The binder covers a mixed patch on a DUF985 domain-containing protein: a proline, several phenylalanines and a methionine, set among loops, strand edges and many acidic side chains. It is a helical minibinder of 89 residues that meets this surface with helices 1, 2 and 4.

Target sequence: MEIKDLIKHFNLEPHPEGGYFKESYRAQSKTQTPNGERNVSTAIYFLIPNGKKSAFHRIASDEVWHFYLGVPLNIFEISPYGTLTKVVLGQDLKAGQKLQHVIPAGTWFGAIPENNSGYSFVGCTVAPGFDFEDFEMANRSKLIEMYPDAKNIIEMLTD

Starting binder: GEKERKARFDKIVRKRIKSYDELQAKAVAPADKYKIRLYKLWSKRFLMKNRGNKKEVIKVFREVVELNKEAGAKQLLEDAERLLKEAKQ

All structures and binding effects here are model predictions, so experiments might show something different.

The first design makes the change F46L in helix 2, where the binder's Phe46 rests against target Asn35 and Glu133. Does F46L reduce affinity for the target?

Prediction: No, affinity seems to increase. Leucine keeps both contacts, so an aromatic ring appears unnecessary. Binder Ile36 now touches target Met137 and binder Lys49 hydrogen-bonds to the target's Asn35 backbone, while binder Phe9 leaves target Pro34. F46L is carried forward.

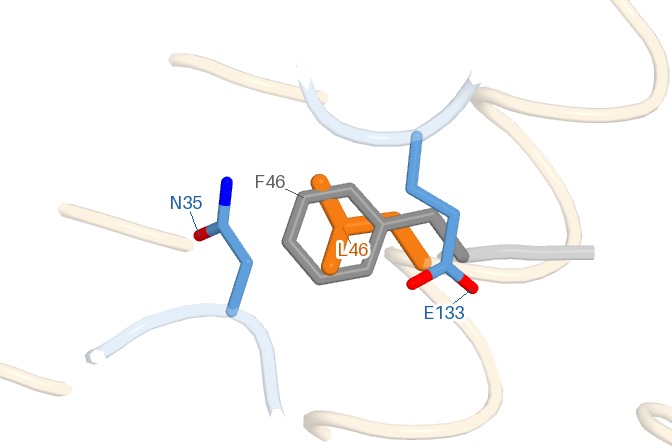
F46L beside target Asn35 and Glu133, with the old side chain gray, the new one orange and target residues blue. Dashes in these pictures mark polar contacts in a single prediction; the text follows the consensus of the predictions, so the two can differ.

Binder Val60, in helix 3, makes no lasting contact with the target. Is binding stronger or weaker with V60L?

Prediction: Much weaker than for the best design so far. No reliable bound arrangement emerges, and interface contacts don't explain why.

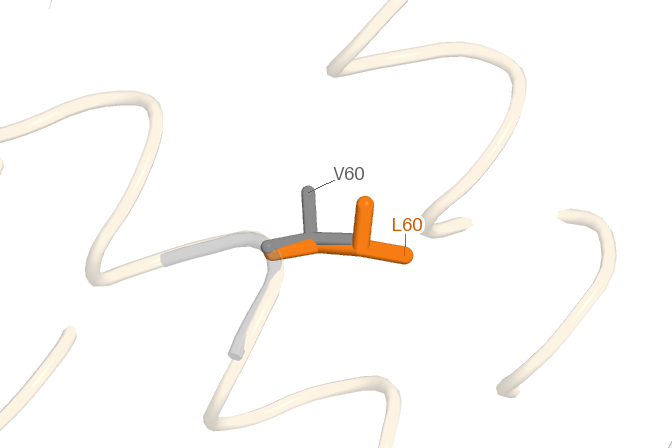
V60L overlaid on the earlier design's pose, with no target residue near enough to draw.

In helix 1, binder Glu22 forms a salt bridge with target Lys142. Does E22L do anything to binding?

Prediction: Yes, it weakens it greatly. The binder can no longer be placed with confidence, plausibly because leucine cannot pair with the lysine's charge.

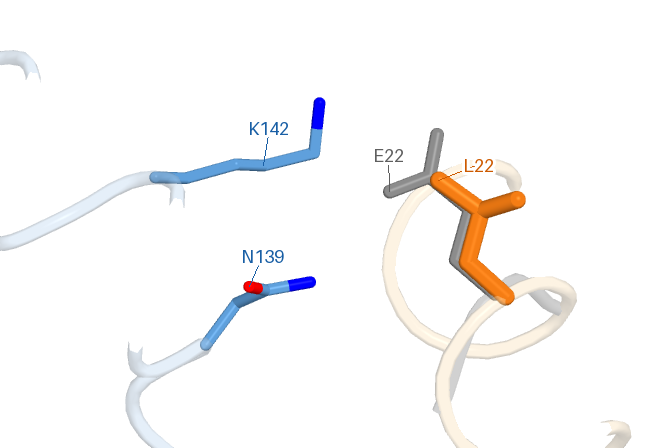
E22L overlaid on the earlier pose, near target Asn139 and Lys142.

Suppose L46K replaces the binder leucine lying against target Asn35 and Glu133. Would this make a poorer binder?

Prediction: Yes, a poorer one. Lysine touches Glu133 and hydrogen-bonds to its backbone, but binder Arg16 loses its own bond to that backbone, and binder Phe9 and Ile36 lose packing contacts. The new bond seems not to repay those losses.

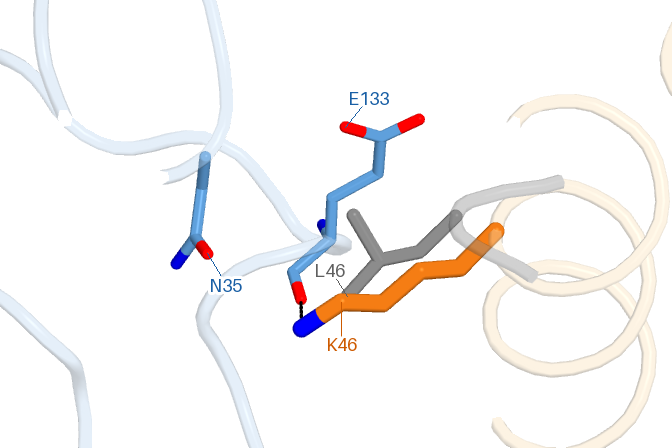
L46K with target Asn35 and Glu133.

Binder Arg16, in helix 1, bonds to the target's Glu133 backbone and lies against Glu136 in a salt bridge. Is R16K expected to enhance or reduce affinity?

Prediction: It is expected to reduce it sharply, leaving no trustworthy model of the complex. Lysine keeps the charge, so arginine's reach and multiple hydrogen-bond donors probably matter.

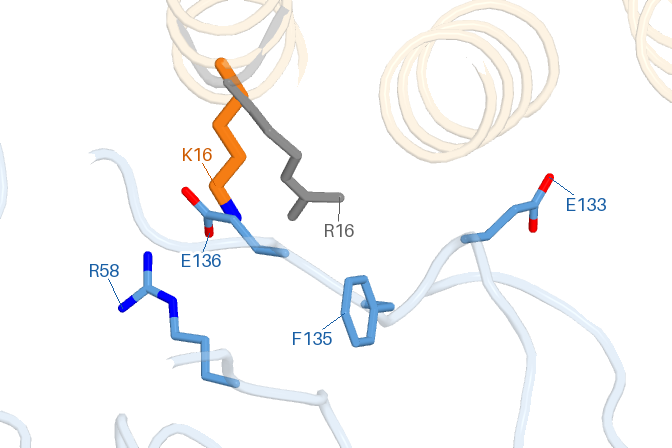
R16K overlaid on the earlier pose, near target Arg58, Glu133, Phe135 and Glu136.

L46N puts a small amide where binder Leu46 meets target Asn35 and Glu133. Will the target be bound less tightly?

Prediction: Yes, far less tightly. Asparagine gains and loses the same contacts as lysine did, so these don't explain the larger drop. Both results suggest that this position prefers a nonpolar side chain.

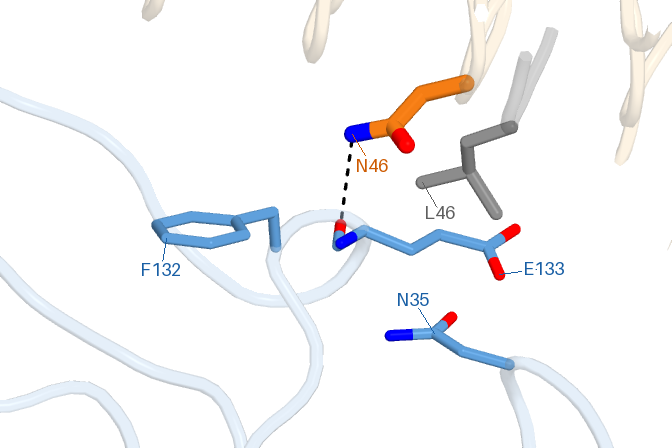
L46N with target Asn35, Phe132 and Glu133.

Binder Tyr39, in helix 2, nestles among target Pro16, Phe132, Phe135 and Met137 and hydrogen-bonds to the Glu17 backbone. Does Y39R reduce affinity?

Prediction: Yes, affinity seems to fall steeply, and the binder's placement becomes uncertain. A flexible, charged chain is probably a poor substitute for a ring among these nonpolar neighbors.

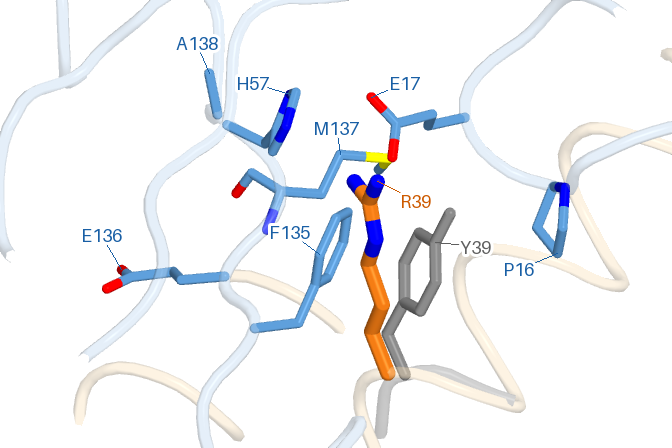
Y39R overlaid on the earlier pose, with target residues including Pro16, Glu17, Phe135 and Met137.

Binder Lys49, in helix 2, forms a salt bridge with target Glu133 and bonds to the Asn35 backbone, though it sits near the target's positive Arg38. Which word fits binding with K49H: stronger or weaker?

Prediction: Weaker, by a wide margin, with no dependable docking. Histidine is shorter and mostly uncharged, so it likely cannot reproduce lysine's polar contacts.

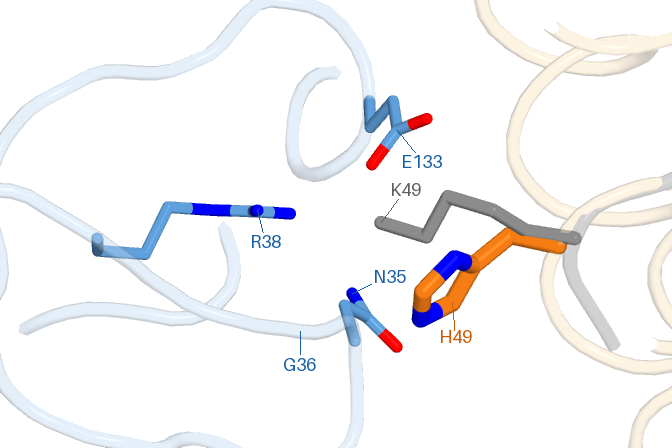
K49H overlaid on the earlier pose, near target Asn35, Gly36, Arg38 and Glu133.

K49M swaps the same binder lysine, beside target Asn35, Arg38 and Glu133, for a neutral chain of similar shape. Does it affect binding at all?

Prediction: Yes, it weakens it severely, and again no clear complex forms. Together with histidine, this suggests that lysine's charged tip is worth more than any relief from repulsion by Arg38.

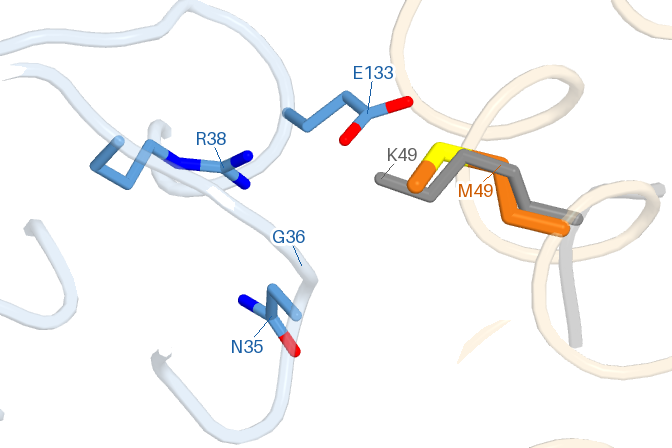
K49M overlaid on the earlier pose, near target Asn35, Gly36, Arg38 and Glu133.

Suppose E22Q turns binder Glu22, the partner of target Lys142, into an amide. Would the binder be poorer for it?

Prediction: Yes, much poorer, without a convincing position on the target. Glutamine keeps the size and polarity yet fares like leucine, which points to the negative charge as the important feature.

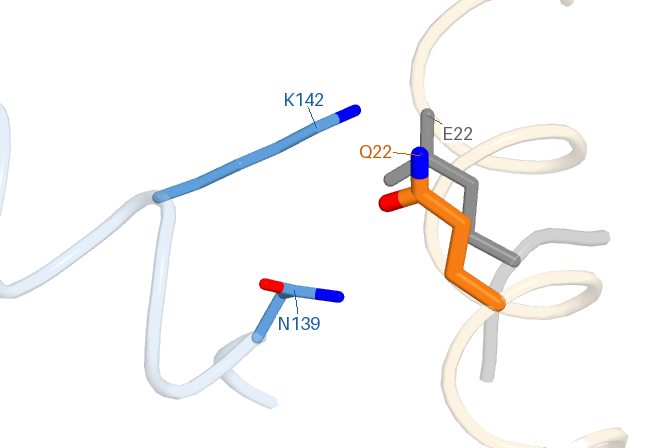
E22Q with target Asn139 and Lys142.

Binder Leu83, in helix 4, has no consistent partner on the target. Should L83K enhance affinity or reduce it?

Prediction: It is expected to enhance it. Lysine forms a salt bridge with target Asp131, a likely source of the gain. Binder Asp79 also no longer sits close to the like-charged target Glu23, though binder Ile36 loses touch with target Met137. L83K joins F46L in the best design so far.

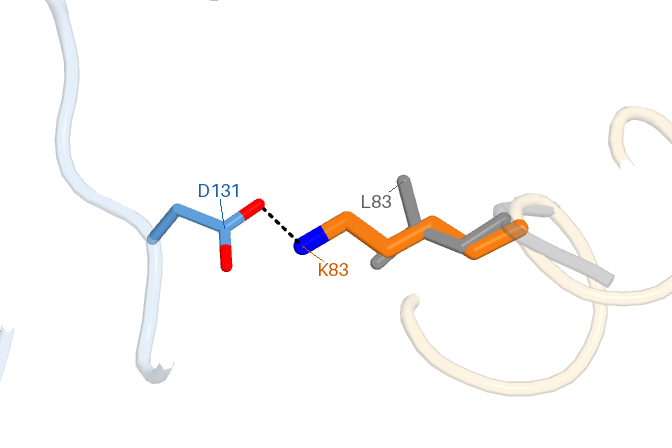
L83K with target Asp131.

In helix 1, binder Tyr20 leans on target Met137 and hydrogen-bonds to its backbone. Will the target be held less tightly after Y20I?

Prediction: Yes, less tightly. Isoleucine keeps neither contact, probably because it is shorter and lacks a hydroxyl. Binder Tyr34, Lys35 and Tyr39 also lose some packing, although Tyr39 gains a bond to the target's Pro16 backbone.

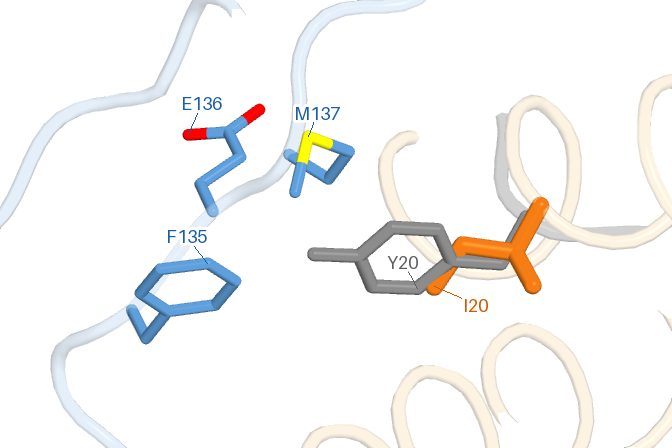
Y20I with target Phe135, Glu136 and Met137.

Binder Gln75, in helix 4, lies against target Glu13, Phe21 and Lys22. Its backbone bonds to Glu13, and its side chain to the backbones of Phe21 and Glu23. Does Q75E lower affinity?

Prediction: Yes, affinity seems to drop a great deal. Those contacts disappear, leaving a negative charge near target Glu13 and Glu23. Glutamate lacks the amide's hydrogen-bond donor, and repulsion likely adds to the cost.

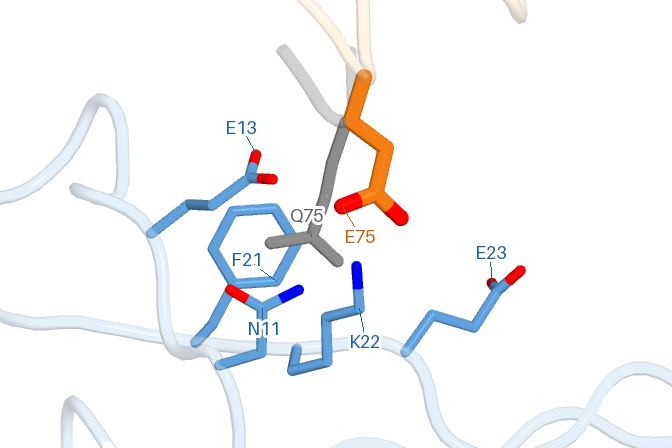
Q75E with target Asn11, Glu13, Phe21, Lys22 and Glu23.

Also in helix 4, binder Arg82 sits near another positive residue, target Arg26. Is the R82K design's binding stronger or weaker?

Prediction: Neither; it is about equal. Lysine avoids the close approach but gains no stable contact, suggesting that the repulsion costs little. Arg82 stays.

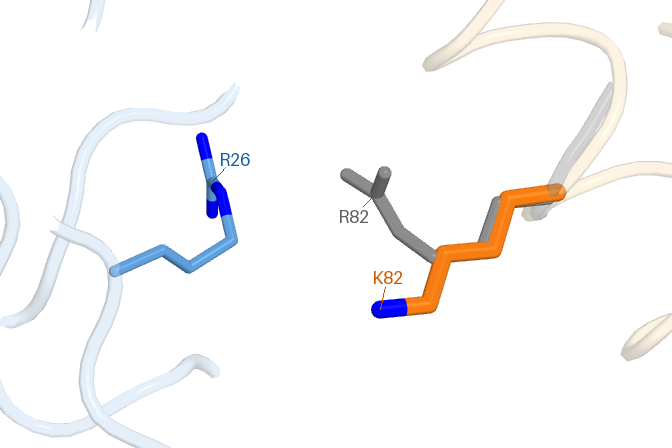
R82K with target Arg26.

Binder Trp42, in helix 2, presses against target Phe132. Does W42Y make any difference to binding?

Prediction: Yes, it strengthens it greatly. Tyrosine touches both Phe132 and Glu133, while binder Leu38 reaches target Phe132 and binder Ile36 regains target Met137. Binder Lys49 loses its bond to the target's Asn35 backbone. The smaller ring may let helix 2 settle more snugly. W42Y is carried forward.

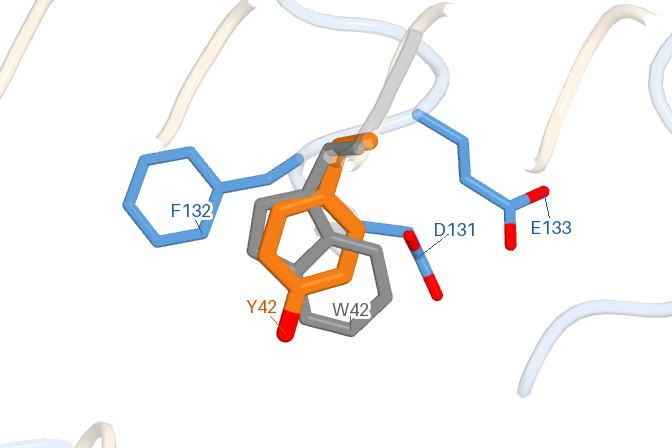
W42Y with target Asp131, Phe132 and Glu133.

Binder Tyr39 now contacts target Pro16, Glu17, Phe132, Phe135 and Met137, with a hydrogen bond to Glu17. Suppose Y39H were present: would the binder be poorer?

Prediction: No, about as good as before. Histidine keeps the Glu17 bond and the contacts with both phenylalanines and Met137. Unlike arginine, it offers an aromatic ring along with hydrogen bonding, which may be enough. Tyr39 stays.

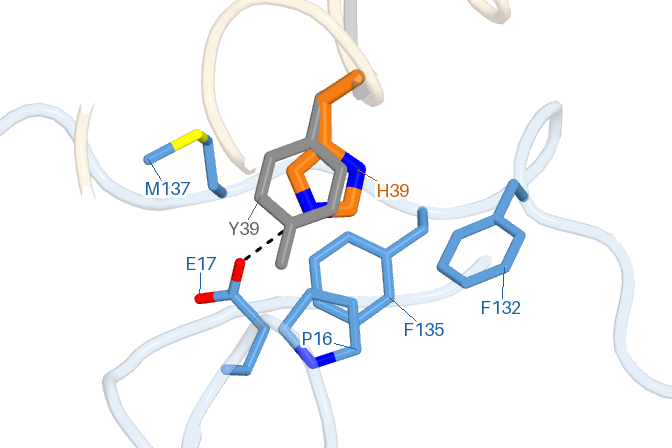
Y39H with target Pro16, Glu17, Phe132, Phe135 and Met137.

The best design overall combines F46L, L83K and W42Y. It is predicted to bind far better than the starting binder, with a confidently modelled interface.

Final binder: GEKERKARFDKIVRKRIKSYDELQAKAVAPADKYKIRLYKLYSKRLLMKNRGNKKEVIKVFREVVELNKEAGAKQLLEDAERKLKEAKQ

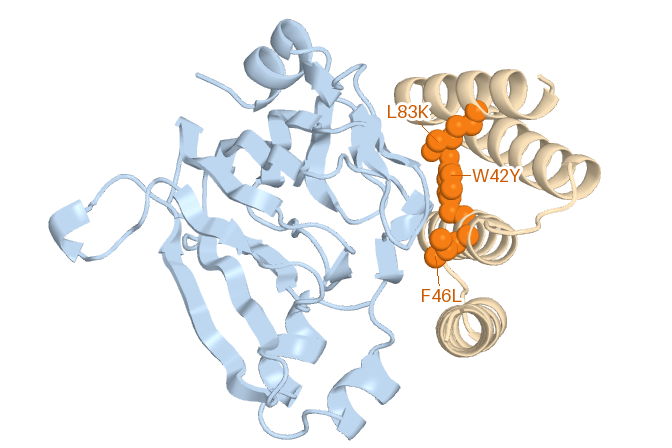
The final complex, with the target pale blue, the binder pale orange and the side chains changed by W42Y, F46L and L83K as orange spheres.

The predictions favor a binder that lays helix 2 across the target's Pro16, Phe132, Phe135 and Met137. On that helix, they prefer a hydrogen-bonding aromatic ring at position 39, tyrosine over tryptophan at 42, and leucine over phenylalanine at 46.

Around this core, they favor specific polar partners: binder Arg16 with target Glu136, binder Glu22 with target Lys142, and binder Lys83 with target Asp131. The binder's Tyr20 and Gln75 supply hydrogen bonds to the target's backbone. Lysine is also preferred at 49, although in the final model it only rests against target Asn35, so its role is less certain.

The changes to avoid, by these predictions, are removing the binder's charge at 22 or 49, shortening the side chain at 16 or 20, and placing arginine at 39, a polar residue at 46 or an acid at 75. Leucine at 60 is strongly disfavored too, even though that position lies away from the target.